Designing a minibinder against a Borreliella DUF228 protein

The target is a DUF228 domain-containing protein from Borreliella. Its site is an exposed strand, which a binder can pair with, together with the neighbouring strands and loops.

Target sequence: MGYPYKRGVKRVIQEAQDNQNHYEPHVEAGGGEDLYGICIDIDEFSKTATIVPITNNFEGYLVAKDSTVKTKDKLVFNKDGALEKVTGTPNKATINATALSDAKQISNEVYLVKVAVFGNKAMSRN

Starting minibinder, 64 residues: DEELLRLLRDPHIAANVLRAARRLRPGEEVILIVGDWVIVVENRDGEIEIEALPYEEFRRRRHQ

Predicted starting complex, target first:
Amino acid sequence: MGYPYKRGVKRVIQEAQDNQNHYEPHVEAGGGEDLYGICIDIDEFSKTATIVPITNNFEGYLVAKDSTVKTKDKLVFNKDGALEKVTGTPNKATINATALSDAKQISNEVYLVKVAVFGNKAMSRN
Amino acid sequence: DEELLRLLRDPHIAANVLRAARRLRPGEEVILIVGDWVIVVENRDGEIEIEALPYEEFRRRRHQ
Repeated sequence: MGYPYKRGVKRVIQEAQDNQNHYEPHVEAGGGEDLYGICIDIDEFSKTATIVPITNNFEGYLVAKDSTVKTKDKLVFNKDGALEKVTGTPNKATINATALSDAKQISNEVYLVKVAVFGNKAMSRN
Repeated sequence: DEELLRLLRDPHIAANVLRAARRLRPGEEVILIVGDWVIVVENRDGEIEIEALPYEEFRRRRHQ
């Protein structure tokens, strides 16, 4: 899924405008080591994507992978830029967000979850 | 900045920039990507600073 609205977005390390981004040539949904920020808005009239860098604090609704995300879950952006529950051995450096709601299905394949995203301050608490 | 002023002539872009600026706390920034241009809105110690630059230049600066 290439539409970046309400998803994590990645740094574009290579030219992706020809093949990977049907909605905005310089914005690509993603997560993991390439995560740059969050696409909080796309204005189709002006073709404007609004990106909040992951180093900022943020609170709002973002795309969840599925309905398994519950309030208080620790979340990461997956490779498609959707939030999913952290499983296994958690590491503070890998946690991107905390769920403030359960995920809710808003359409056939789209789930939203209210989250808090903590910038570098959360990583430096220790 | 002539490029920033040209971009802001579009009322949708201007509205998006204003909305971005109003939400920023000190030390925060928001990036608006508009075609091959980027508008960076940053709150530096309570002052809103706005810069426009080509996307390729933005990518080079942020490739650290």

The binder's first strand lies alongside the target's, with Ile31 and Ile33 making backbone hydrogen bonds to target Ile51 and Ala49. From the binder's second helix, Asn16 hydrogen-bonds to target Asp43 and Arg19 forms a salt bridge with target Asp41. Each variant is built on and compared with the best design so far, called the template. Every structure and outcome here comes from computation, with no laboratory measurement behind it.

1. Which label fits R23L with F58L: beneficial, detrimental or neutral? Prediction: detrimental. In the binder's second helix, Arg23 rests against target Ile40, whereas the shorter leucine finds no lasting partner. Position 58, in the third helix, only grazes target Tyr36 with either side chain. Binder Arg62 gains contact with that tyrosine, and binder Ile33 loses target Val27. The two mutations arrive together, so neither can take the blame alone.

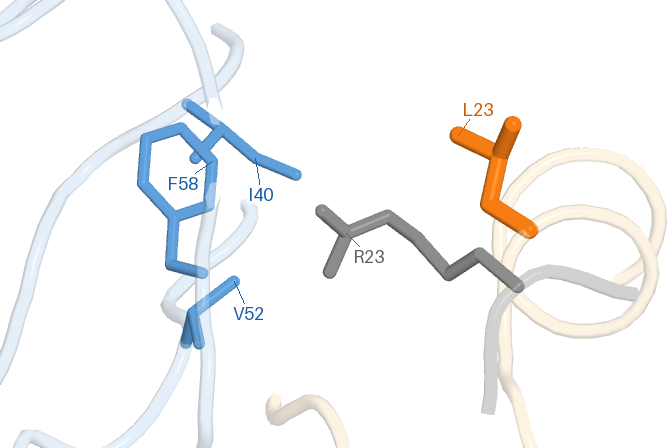
R23L near target Ile40, Val52 and Phe58, with the old side chain gray, the new one orange and target residues blue. In every panel, a dashed line is a polar contact in that particular model; the text goes by what most predictions agree on, which may be fewer bonds.

2. Is binding lower or higher after R59E? Prediction: lower. Arg59, in the binder's third helix, only brushes target Val12 and Ile13. Glutamate reverses the charge and forms a salt bridge with target Arg11, but binder Ile33 loses target Val27 and binder Asp36 loses its hydrogen bond to target His26. An attractive new charge pair does not guarantee a better interface overall.

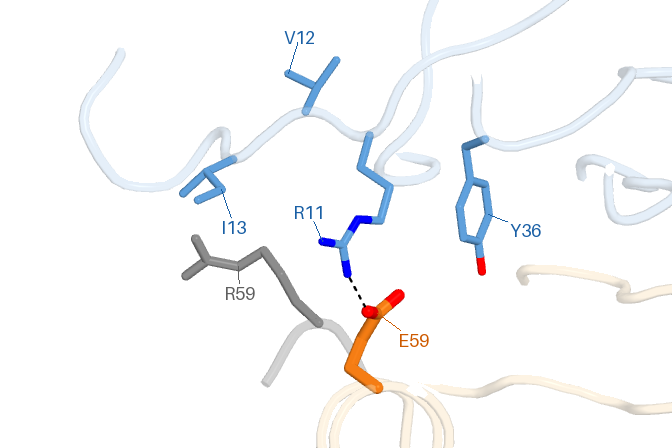
R59E beside target Arg11, Val12, Ile13 and Tyr36.

3. Would you say D36S makes a better or a worse binder? Prediction: neither; it stays comparable. Serine in this binder loop gives up the aspartate's hydrogen bond to target His26, and binder Ile33 again parts from target Val27. Both contacts appear dispensable here, so their loss alone is unlikely to explain the previous result.

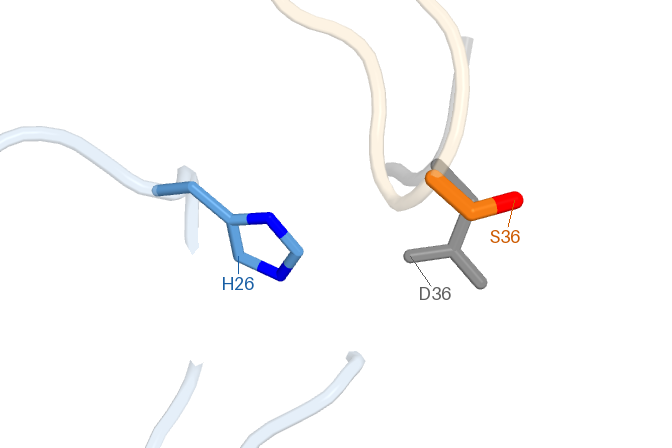
D36S beside target His26.

4. Is the I13L variant a stronger binder than the template? Prediction: no, equivalent. In the binder's second helix, Ile13 touches target Ser46, while leucine leans on target Thr48. Binder Asn16 gains a hydrogen bond to target Ser46, and binder Arg23 leaves target Ile40. These equally sized hydrophobic side chains seem simply to trade contacts.

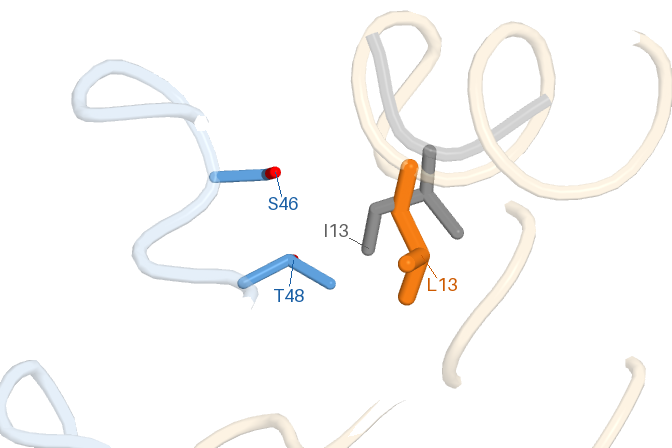
I13L with target Ser46 and Thr48.

5. Should we call G35S beneficial, detrimental or neutral? Prediction: neutral. Gly35, in a binder loop, lies just within reach of target Glu24, His26 and Lys47, and serine skims only the lysine. The added hydroxyl apparently finds little to do. Binder Arg23 again loses target Ile40 without evident cost.

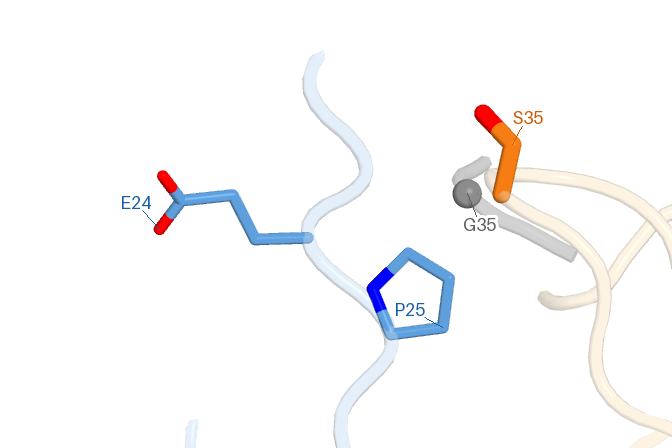
G35S near target Glu24 and Pro25.

6. Do I33M and V34S together lower or raise binding? Prediction: they lower it. On the binder's pairing strand, Ile33 nestles against target His26, Val27 and Ile51, and Val34 against target Thr48. The variant cannot be placed reliably, so its contacts are unknown. Both mutations remove beta-branched residues, which generally favor strands, and that may be part of the cost.

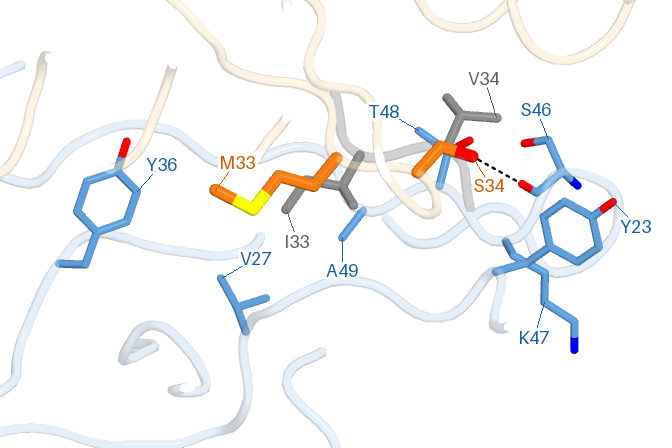
I33M and V34S among target residues including Val27, Tyr36, Thr48 and Ala49.

7. Does I31F turn this into a better or a worse binder? Prediction: a far better binder. Phenylalanine keeps the strand's backbone hydrogen bond to target Ile51 and adds packing against target Tyr36, Ile51 and Pro53. The broad aromatic ring probably covers a hydrophobic patch that isoleucine reaches poorly. Binder His63 also gains a hydrogen bond to target Arg11. This variant replaces the starting design as the template.

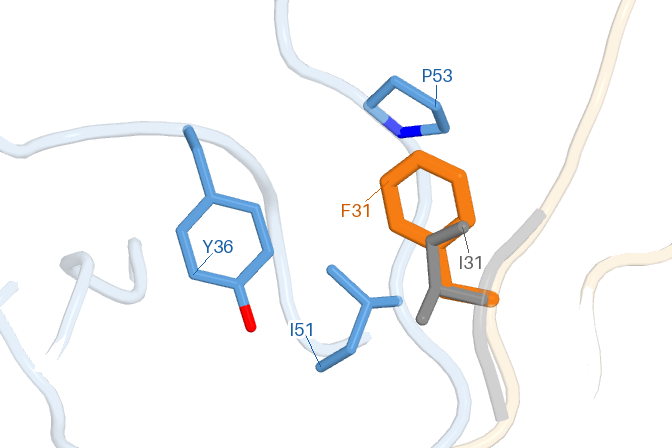
I31F with target Tyr36, Ile51 and Pro53.

8. Does the N16L variant bind more strongly than the template? Prediction: no, much more weakly. In this template, the binder's helical Asn16 hydrogen-bonds to target Asp43 and Ser46. Leucine is similar in size, but its side chain cannot make those bonds, and no dependable arrangement of the complex emerges. This polar patch seems to need a polar partner.

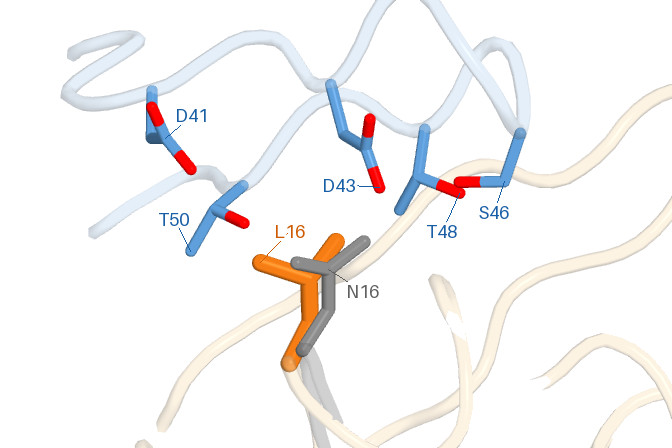
N16L laid onto the template's pose, near target Asp41, Asp43, Ser46 and Thr48.

9. How would you label V34T with Y55F: beneficial, detrimental or neutral? Prediction: beneficial. On the binder's strand, threonine preserves valine's branched shape and contact with target Thr48, while adding hydrogen bonds to that residue and the backbone of target Ser46. In the third helix, Phe55 keeps tyrosine's contact with target His26 and also reaches target Val12. Binder Arg59 and His63 engage that valine too, although His63 gives up its hydrogen bond to target Arg11. Either mutation could account for the gain, and both enter the template.

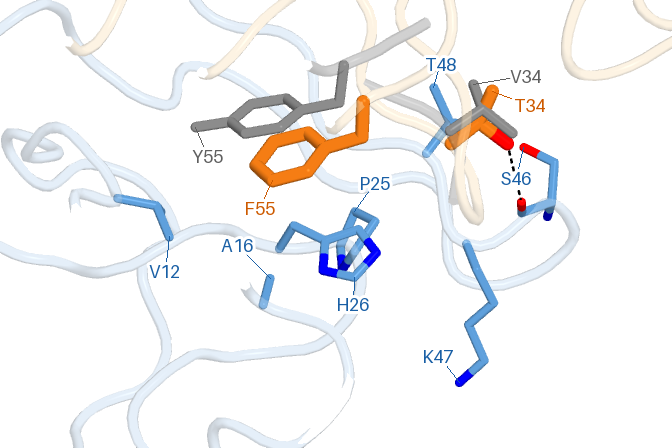
V34T and Y55F with target Val12, His26, Ser46 and Thr48.

10. After E28H, is binding lower or higher? Prediction: lower. Glu28, on the binder's first strand, lies against target Asn56, and histidine touches target Asn57 as well. Farther away, binder Phe55 and Arg59 lose their packing with target Val12, and binder His63 loses its hydrogen bond to that residue's backbone. Those losses may outweigh the local gain.

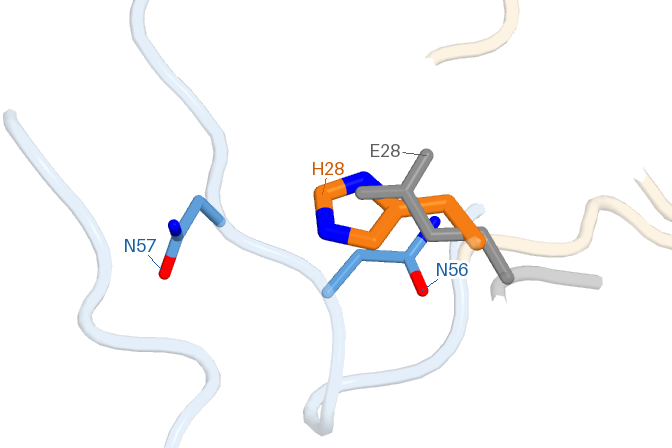
E28H beside target Asn56 and Asn57.

11. Would you expect a better or a worse binder from L32A with R59E? Prediction: a far worse binder. The binder's strand residue Leu32 sits against target Thr48, while its Arg59 now contacts target Val12 and Glu15 and hydrogen-bonds to the backbone of target Ile13. The variant has no trustworthy placement. Alanine offers less packing surface, and glutamate could repel target Glu15. R59E was unfavorable alone earlier, but its share of this larger drop is unknown.

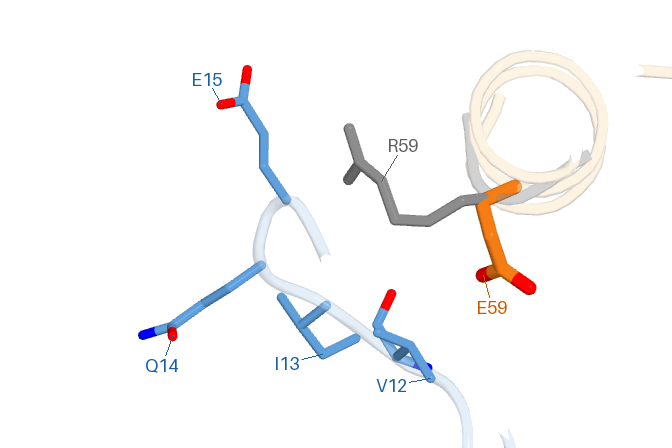
R59E laid onto the template's pose, beside target Val12, Ile13, Gln14 and Glu15.

12. Is the variant carrying N16L and F31L a stronger binder than the template? Prediction: no, far weaker. Binder Leu16 touches target Asp43 and Thr48 but lacks asparagine's hydrogen bond to the aspartate. Binder Leu31 retains the backbone pairing and contact with target Tyr36, yet loses the ring's packing against target Ile51 and Pro53. N16L was already very costly alone, so we cannot tell how much F31L adds.

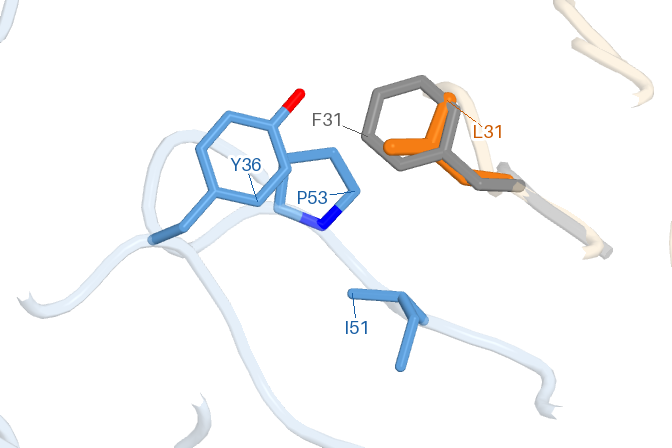
F31L with target Tyr36, Ile51 and Pro53.

13. Is L24G with F58Q beneficial, detrimental or neutral? Prediction: strongly detrimental. Glycine removes the faint contact between the binder's loop residue Leu24 and target Asn56. Binder Gln58 touches and hydrogen-bonds to target Tyr36, which phenylalanine hardly reached. However, the binder shifts: its Phe31 loses packing with target Ile51, and its Thr34 loses the bond to target Ser46. The two replaced hydrophobic residues may support the binder's own shape, though their effects are not separated.

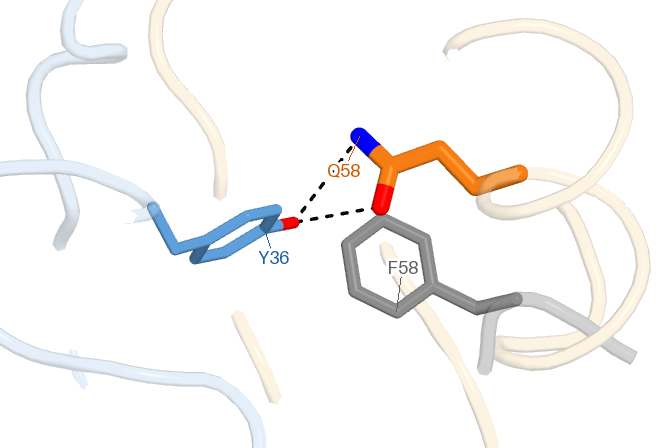
F58Q beside target Tyr36.

14. Does R23Y leave binding lower or higher? Prediction: lower. In this template, the binder's helical Arg23 makes only glancing contact with target Ile40, and tyrosine makes no consistent contact. So small a difference does not explain the result.

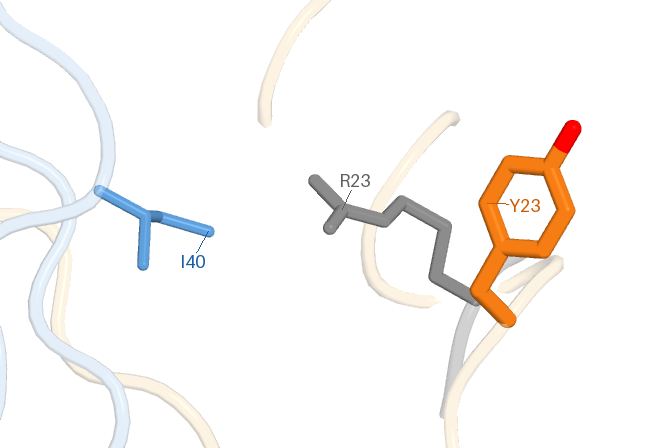
R23Y near target Ile40.

15. Do I33E and F58Y give us a better or a worse binder? Prediction: a much worse binder. Binder Ile33 fits against target Pro25, Val27 and Ile51 while its backbone pairs with target Ala49, and binder Phe58 scarcely meets target Tyr36. The variant's position on the target is uncertain. Burying a charge among hydrophobic side chains is a plausible cause, but neither mutation is tested alone.

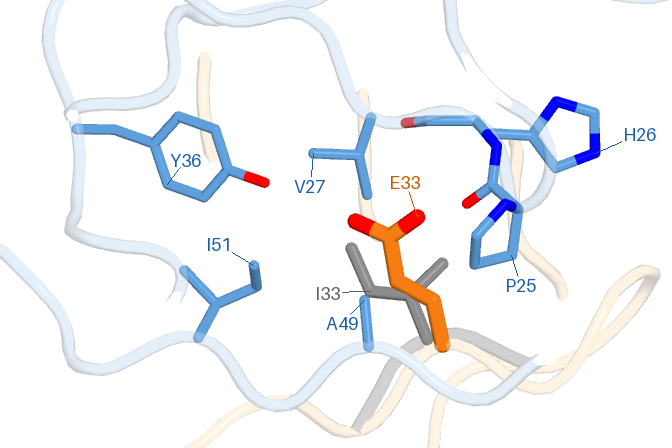
I33E laid onto the template's pose, among target Pro25, Val27, Ala49 and Ile51.

16. Is the T34E variant a stronger binder than the template? Prediction: no, much weaker. The binder's strand residue Thr34 hydrogen-bonds to target Thr48 and the backbone of target Ser46. With glutamate, the complex cannot be modelled with confidence. A longer, charged side chain that cannot donate a hydrogen bond probably fits poorly where compact valine and threonine both sit.

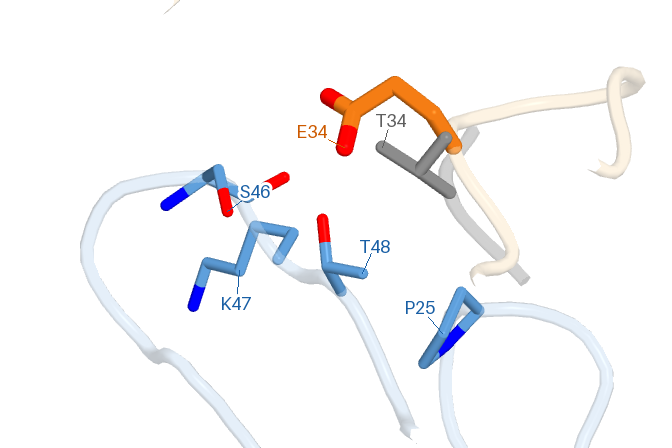
T34E laid onto the template's pose, near target Pro25, Ser46, Lys47 and Thr48.

The best design is variant 9, which carries I31F, V34T and Y55F. It is predicted to bind far better than the starting design, and its interface is modelled with confidence.

Final sequence: DEELLRLLRDPHIAANVLRAARRLRPGEEVFLITGDWVIVVENRDGEIEIEALPFEEFRRRRHQ

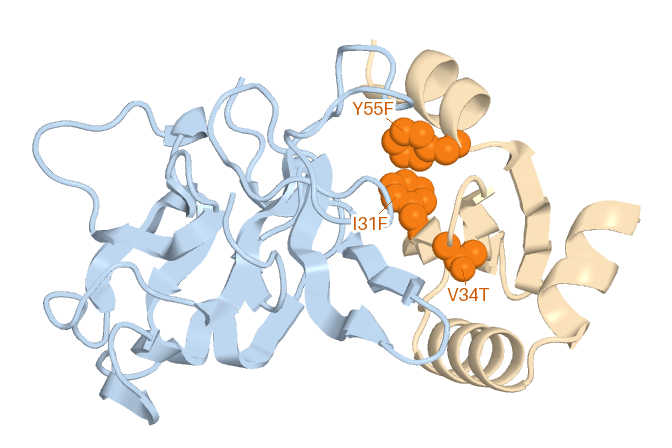
The whole final complex, with the target pale blue, the binder pale orange and the side chains changed by I31F, V34T and Y55F as orange spheres.

What, then, does this target want from a binder? The predictions favor a strand that pairs with target Ala49 and Ile51 and presents an aromatic ring at binder position 31 to target Tyr36, Ile51 and Pro53, the clearest single gain. They also favor a polar side chain like asparagine at binder position 16, facing target Asp43, and arginine over glutamate at position 59, beside the target's Val12 loop. Paired mutations give less direct support for hydrophobic residues at binder positions 32 and 33, and for a compact, hydrogen-bonding Thr34 together with Phe55. Binder Arg19 retains its salt bridge to target Asp41, though its importance is untested.

The predictions argue against leucine at binder position 16, glutamate at 34 and probably at 33, tyrosine at 23 and histidine at 28. They also counsel care with binder Leu24 and Phe58, despite how little these touch the target. Binder positions 13, 35 and 36 tolerate the modest changes tried. Several variants gain a contact yet fare worse in the model, so weigh each new contact against what the rest of the interface gives up.